Student: A tryptophan on one strand stands out in this site, among other aromatic side chains and beside a long helix. The target is an SRPBCC family protein from Devosia sp., and the binder is a nanobody.

Target: MSSEAISIVIEQPFDEVYRFLVDPLNFPSWGPAQSSDMRHLGAGDWLVDFQKGPMILRFTEPNLYGVLDYRIFRPGDAPGHLVSVRLLPVGEACELTMIWRQRLGVGDQQFAAECIGIRGYFARLKTLLEADAGD

Starting nanobody: QVQLVESGGGLVQAGGSLRLSCAASGSIFSNNVMGWYRQAPGKERELVAAIGSEGDDTYYADSVKGRFTISRDNAKNTVYLQMNSLKPEDTAVYYCAAILVVPDYDYWGQGTQVTVSS

Folding the sequences together gives this model.
Amino acid sequence: MSSEAISIVIEQPFDEVYRFLVDPLNFPSWGPAQSSDMRHLGAGDWLVDFQKGPMILRFTEPNLYGVLDYRIFRPGDAPGHLVSVRLLPVGEACELTMIWRQRLGVGDQQFAAECIGIRGYFARLKTLLEADAGD
Amino acid sequence: QVQLVESGGGLVQAGGSLRLSCAASGSIFSNNVMGWYRQAPGKERELVAAIGSEGDDTYYADSVKGRFTISRDNAKNTVYLQMNSLKPEDTAVYYCAAILVVPDYDYWGQGTQVTVSS
């Protein structure tokens, strides 16, 4: 079982980036393509359709430690594995890091492709946030 | 609703070349990893090549490195696989795929047969 630490430096202040990321309504602007709007289920839980069906996204509550962990799972299932996501200040910028784990049944080839996908999402996020800084 | 349409397969002699194309709907193509899988009879399906949404991040299986090249044209929502120096062991059905980082999740085309004769 493998894992990868996938990181990107965002040239914006920690507080501004954290405020953006901790709001679940911003997830669709940089994450995987969705087939529906996100619908709030209560607490940190949001229902969203992807093209093969609905998923629940469970986000960590806002906190002082830069924690952005989440779970994703099908309705009716037990909550999925926790995905570890951290935002850390780096000078006047910040660094976003995700620990992506190779799940049981996922081969090395599929895992490599998933990591390419996450790096793409992070690049999109960086572009979005650095373009909107003056707004 | 989702459409991944492969083309370019066929019969070719060893040492020859083929170019596979896959047209995808914009909602599948945009922001996703695109890739090519292949499956020969009696074998497990394998990921042959993949390319990130920006086109600069790629994966190749060891068996095809240096011979196959994946590329994408985001304006045409199309991904390509250039296959050079083909060998009989490259004979398989080749499937275009969109790879999303969501559990239990890939889209597949219907596949195109590539047959390499000696």

How should I read the results?

Tutor: Every structure and binding effect here is computed, not measured. Numbering runs sequentially along each chain, without an antibody scheme. Each variant is built on and compared with the reference, the best design so far. Substitutions are always in the nanobody.

Student: What does P103→V in CDR3 do?

Tutor: Predicted affinity hardly moves. Proline rests against target M55 and I72, while valine finds no lasting partner, so those contacts seem dispensable.

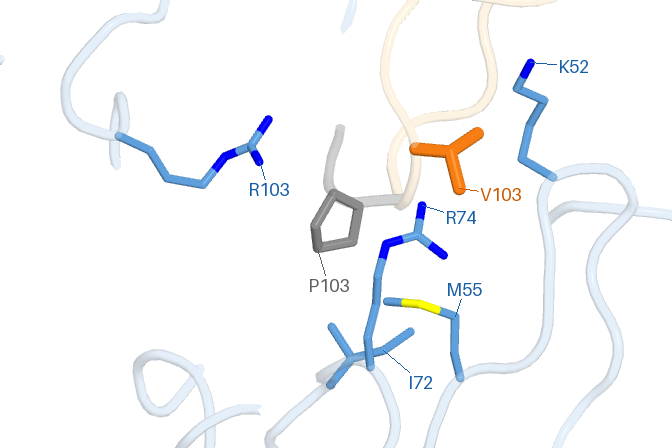
P103→V near target M55 and I72, with the old side chain gray, the new one orange and target residues blue. Here and below, any dashes link polar atoms that lie close in one sampled model; the text counts only contacts that most of the models share.

Student: And S27→D in CDR1, G52→I in CDR2 and Y107→R in CDR3 together?

Tutor: They are predicted to impair binding severely. Originally S27 grazes target A33, G52 grazes I116, and Y107 lies against Q51 and K52, hydrogen-bonding to Q51. The variant has no reliable placement, so the cause is unresolved.

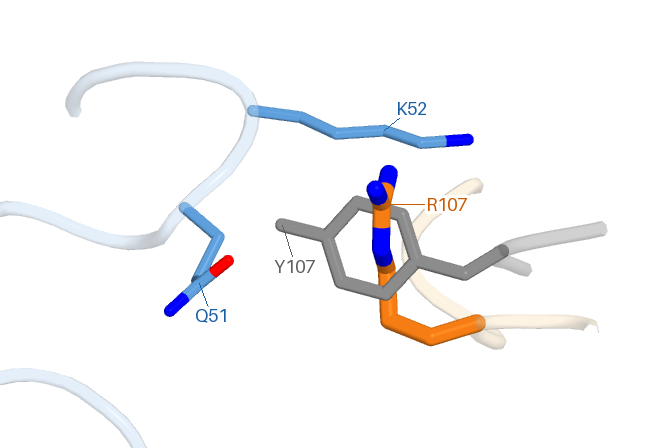
Y107→R with target Q51 and K52.

Student: What about P103→F?

Tutor: The predicted effect is neutral. The ring keeps target M55 but loses I72, and its extra bulk brings no evident benefit.

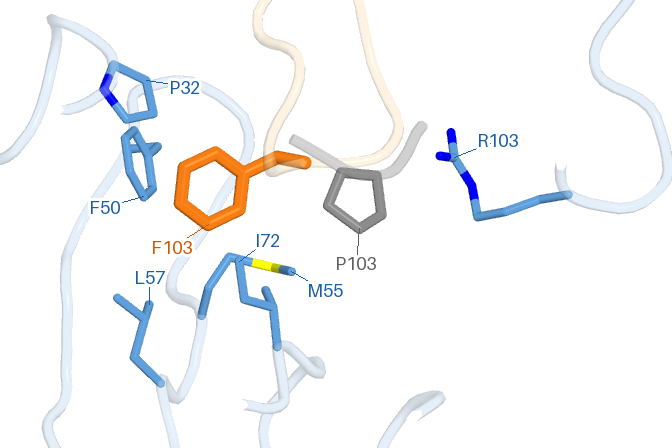
P103→F near target M55 and I72.

Student: How does D57→S in CDR2 fare?

Tutor: Predicted affinity falls. Serine still touches target I116 but cannot replace aspartate's salt bridge to R119, a likely cause. Nanobody Y59 also loses its hydrogen bond to target Q109.

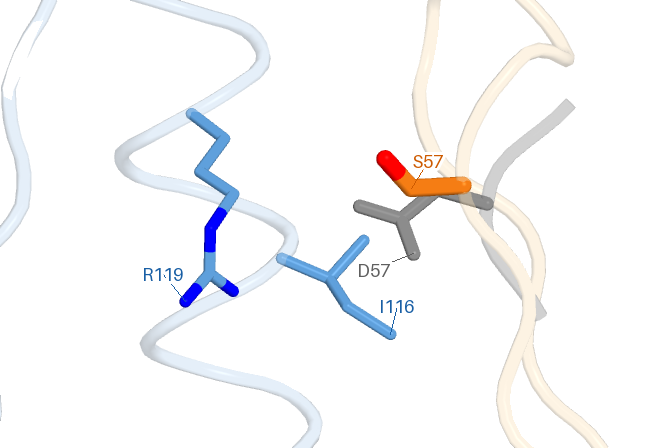
D57→S beside target I116 and R119.

Student: And G52→L?

Tutor: It comes out far behind in the prediction. Where glycine only brushes target I116, leucine presses against I116 and G120. The helix probably lies too close to accommodate it comfortably.

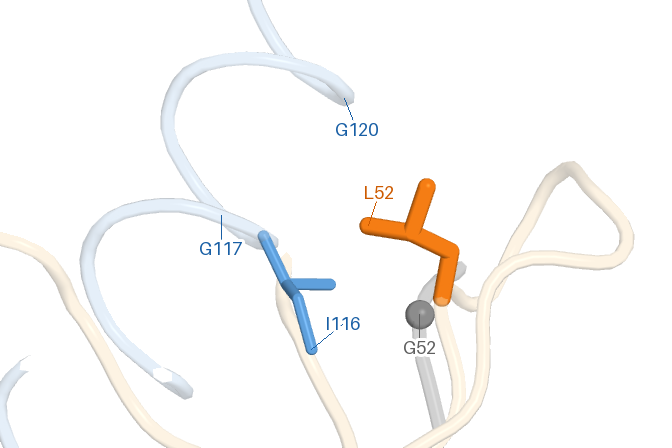
G52→L facing target I116, G117 and G120.

Student: What of D57→Q with V102→I and Y105→R in CDR3?

Tutor: They finish about level in the prediction. Glutamine touches target R119 without the salt bridge, and isoleucine keeps valine's hydrophobic partners. Arginine retains tyrosine's contacts with target F50 and K52 and hydrogen-bonds to the G53 and P54 backbone, but approaches the positive R74. Gains and losses may cancel.

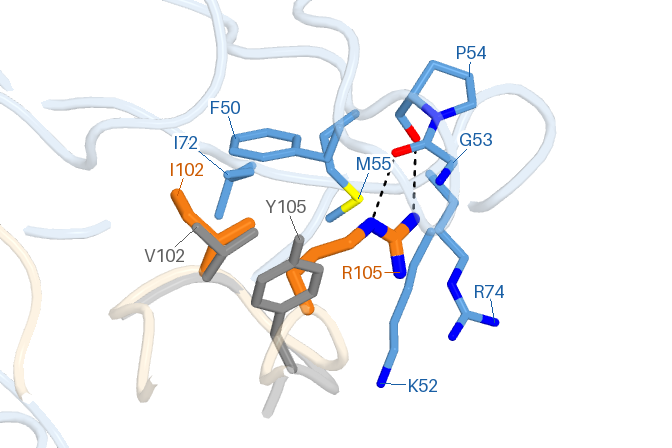
Y105→R and V102→I near target F50, K52, G53, I72 and R74.

Student: What happens with D106→I in CDR3?

Tutor: It is predicted to improve binding and becomes the reference. Both residues hydrogen-bond to target K52 through their backbone, so the side chain doesn't directly explain the gain. The loop may settle differently: nanobody P103 reaches target F50, while V101 leaves target Y121.

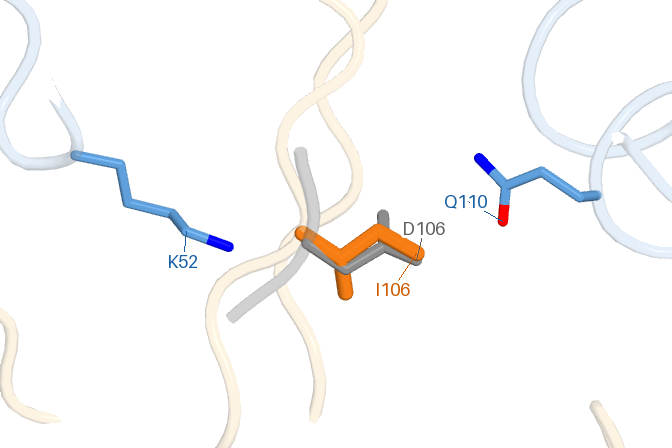
D106→I with target K52 and Q110.

Student: Then V102→L?

Tutor: Predicted affinity stays much the same. Valine now touches target F27, whereas leucine meets Y70, W100 and Y121. This aromatic region seems to accept either aliphatic shape.

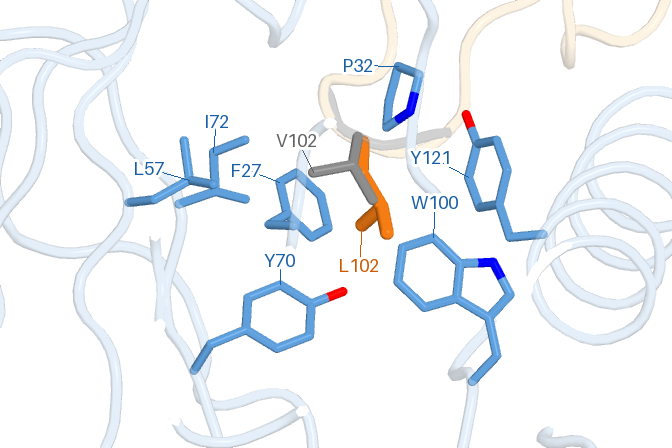
V102→L among target F27, Y70, W100 and Y121.

Student: And Y105→F?

Tutor: There is little predicted change. Hydrogen bonds to target R74 and the G53 backbone disappear, but the ring still covers F50, K52 and M55. The hydroxyl appears optional.

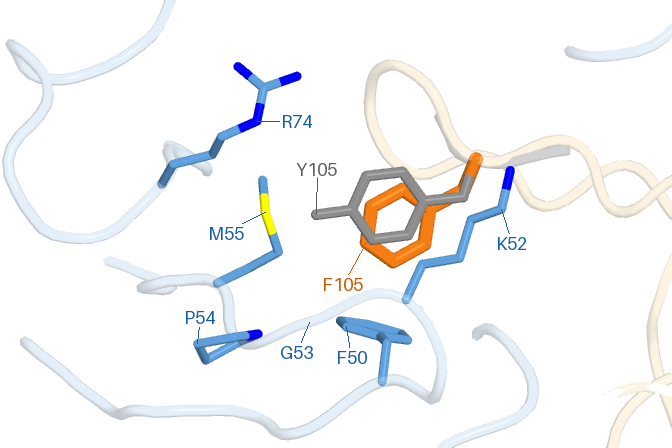
Y105→F near target F50, K52, G53, M55 and R74.

Student: How about V33→A in CDR1?

Tutor: This variant is more likely to bind, by the model, and is the new reference. Valine leans on target I116, while alanine only skims I116 and G117. Less bulk may let the nanobody sit better against the helix, and its N31 gains contacts with target P28 and W30.

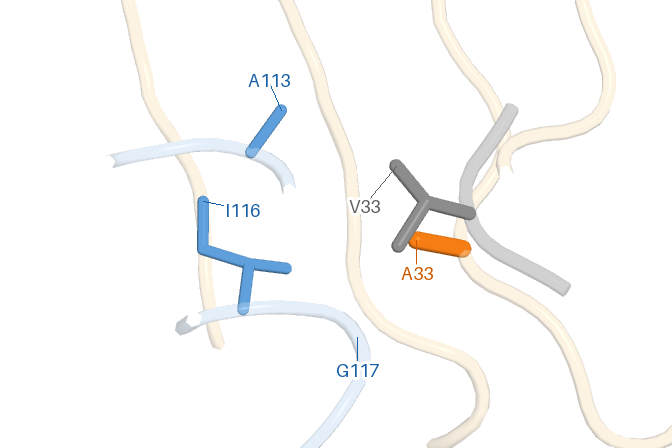
V33→A facing target A113, I116 and G117.

Student: What do A33→R, S53→D in CDR2 and Y107→K do together?

Tutor: Predicted affinity falls sharply. In the reference, A33 skims the helix, S53 hydrogen-bonds to the target's G120 backbone, and Y107 contacts Q34, Q51 and K52. The variant's placement is uncertain. Arginine could crowd the helix, but no substitution is isolated.

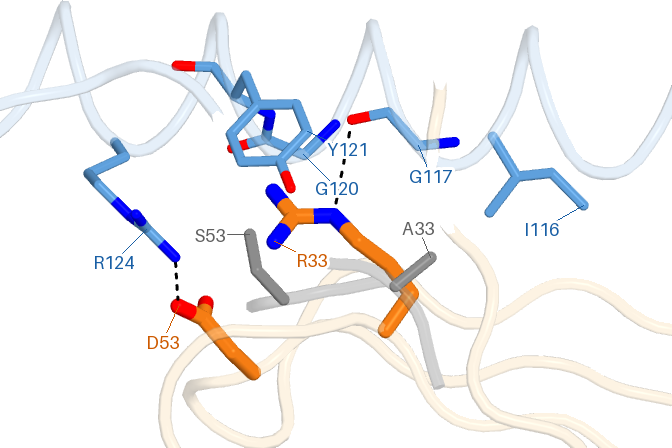
A33→R and S53→D near target I116, G117 and G120.

Student: And V101→A, P103→L and D104→L, all in CDR3?

Tutor: The predicted effect is positive, and all three enter the reference. Alanine keeps target E114 and I118 but gives up W100, G117 and Y121. L103 extends from I72 to P32, F50 and L57. L104 trades aspartate's backbone hydrogen bond to K52 for contact with target I72, W100 and R103. The loop plausibly fills the hydrophobic region better, though the credit cannot be divided.

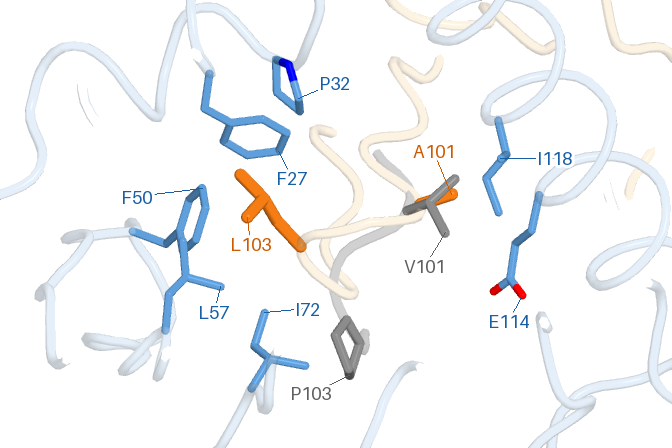
V101→A and P103→L near target P32, F50, L57, I72, E114 and I118.

Student: What about L100→W in CDR3?

Tutor: It is much less likely to bind, by the model. Leucine sits against target P32 and Q34, and tryptophan keeps only P32. The rigid indole is probably too large here.

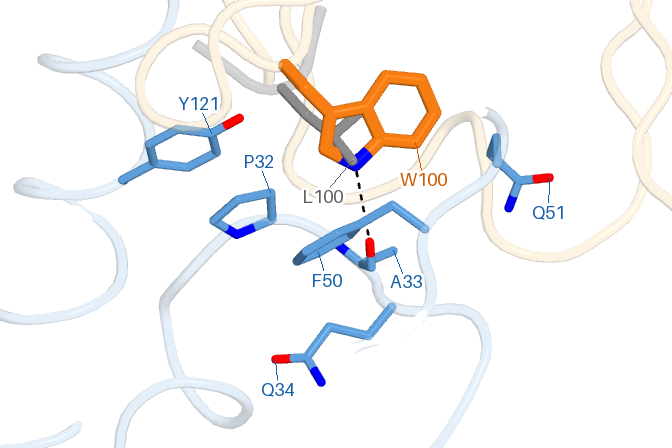
L100→W beside target P32 and Q34.

Student: And N32→V in CDR1 with E54→G and D57→Y in CDR2?

Tutor: That set comes out behind in the prediction. Valine touches target P32 but lacks asparagine's hydrogen bond to Y121. Glycine loses glutamate's contact with A123, and tyrosine meets R119 without a salt bridge. The missing polar pairings may be responsible.

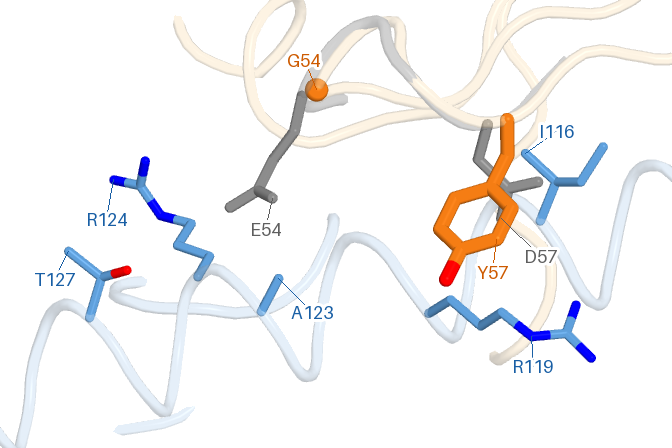
D57→Y and E54→G near target I116, R119 and A123.

Student: What does E54→L do alone?

Tutor: Predicted binding is essentially unchanged. Glutamate rests on target A123 and leucine scarcely reaches it, suggesting that neither this contact nor the charge matters much.

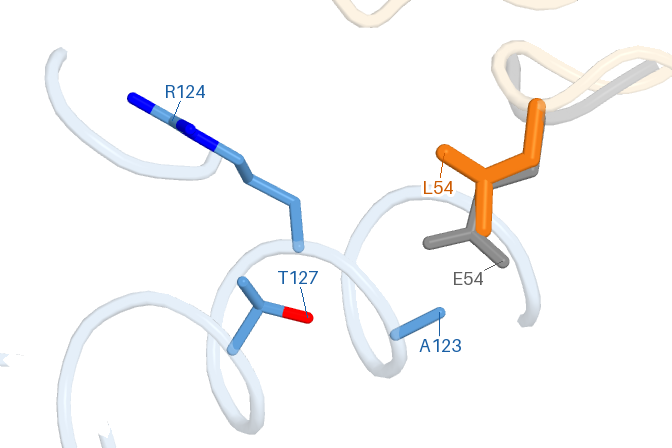
E54→L near target A123 and R124.

Student: How do L104→E, Y105→K and I106→V fare?

Tutor: The prediction is roughly a tie. Glutamate loses target I72 but forms a salt bridge with R103 and a hydrogen bond with H81, perhaps compensating. Lysine keeps F50 and exchanges K52 for M55. Valine, like isoleucine, only grazes Q110.

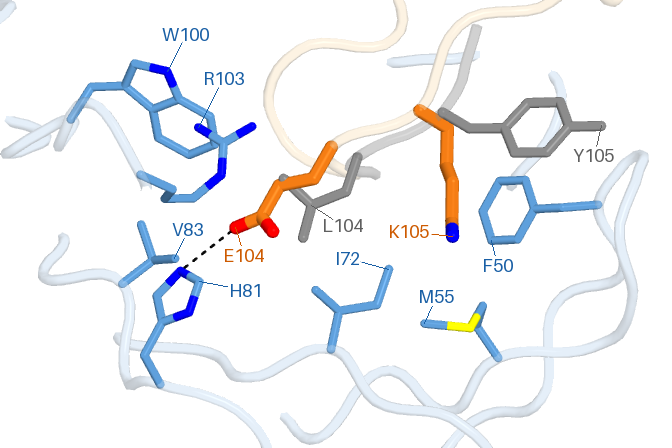
L104→E and Y105→K near target F50, M55, H81, W100 and R103.

Student: And L100→E, L103→Q and Y107→R?

Tutor: The predicted effect is strongly negative. Glutamate leaves target Q34 and lies by P32, F50 and Q51. Glutamine keeps I72 but loses P32, F50 and L57. Arginine swaps tyrosine's Q34 contact for a hydrogen bond to Q51. Polar groups in hydrophobic surroundings may be costly, although the altered pose complicates any attribution.

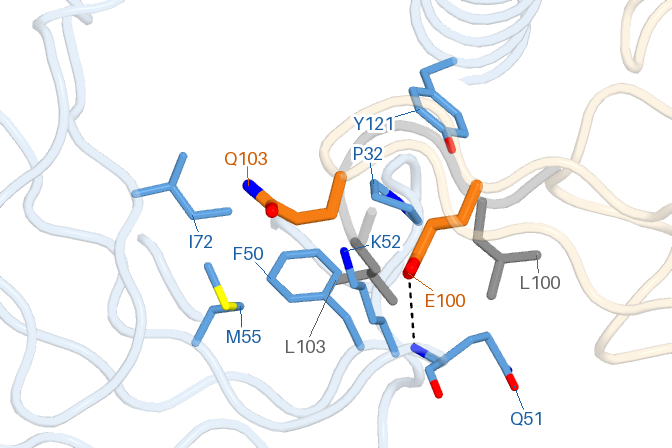
L103→Q and L100→E near target P32, F50, Q51 and I72, with the old binder laid onto the new pose.

Student: What about I51→V in CDR2 with D57→S and Y107→H?

Tutor: They are predicted to impair binding. Position 51 remains marginal to target I116, and histidine contacts Q51 where tyrosine met Q34. Serine again forfeits the R119 salt bridge, a plausible contributor given its earlier result alone.

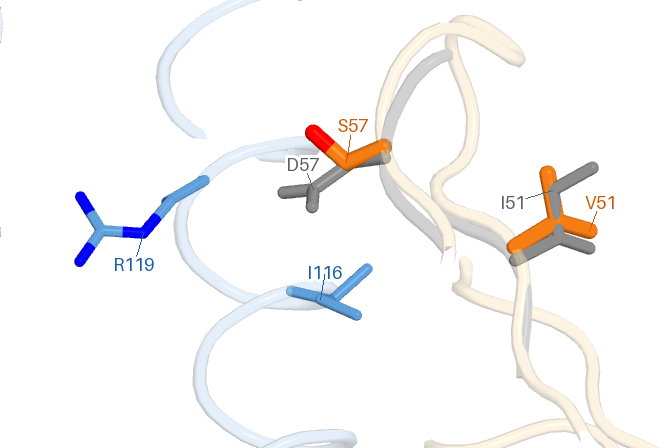
D57→S and I51→V near target I116 and R119.

Student: Which design is best overall?

Tutor: The one carrying V33→A, V101→A, P103→L, D104→L and D106→I. It comes out far ahead of the start in the prediction, with a confidently modelled interface.

Final nanobody: QVQLVESGGGLVQAGGSLRLSCAASGSIFSNNAMGWYRQAPGKERELVAAIGSEGDDTYYADSVKGRFTISRDNAKNTVYLQMNSLKPEDTAVYYCAAILAVLLYIYWGQGTQVTVSS

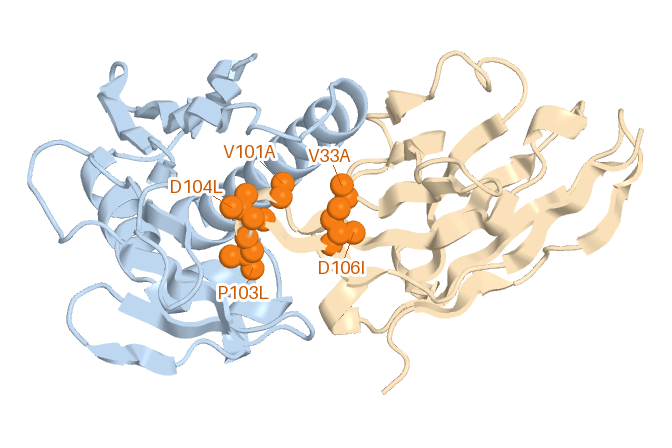
The final complex, with the target pale blue, the nanobody pale orange and side chains that differ from the start as orange spheres.

Student: So what does this target want from a binder?

Tutor: The predictions favor a largely aliphatic CDR3, with L100, A101, V102, L103 and L104 against the region lined by target F27, P32, F50, I72 and W100. Position 102 tolerates leucine, 105 accepts either tyrosine or phenylalanine, and 106 does better with isoleucine than aspartate.

Facing the helix at target I116, they favor small residues, alanine at 33 and glycine at 52. Aspartate at 57 suits target R119, although glutamine is tolerated in one combination. Nanobody N32 and framework Y37 supply hydrogen bonds to target Y121 and Q110, but neither is tested alone.

The clearest things to avoid are bulk at 52, tryptophan at 100 and serine at 57. Polar replacements at 100 and 103, and any replacement of Y107, deserve caution, though that evidence comes only from combined substitutions.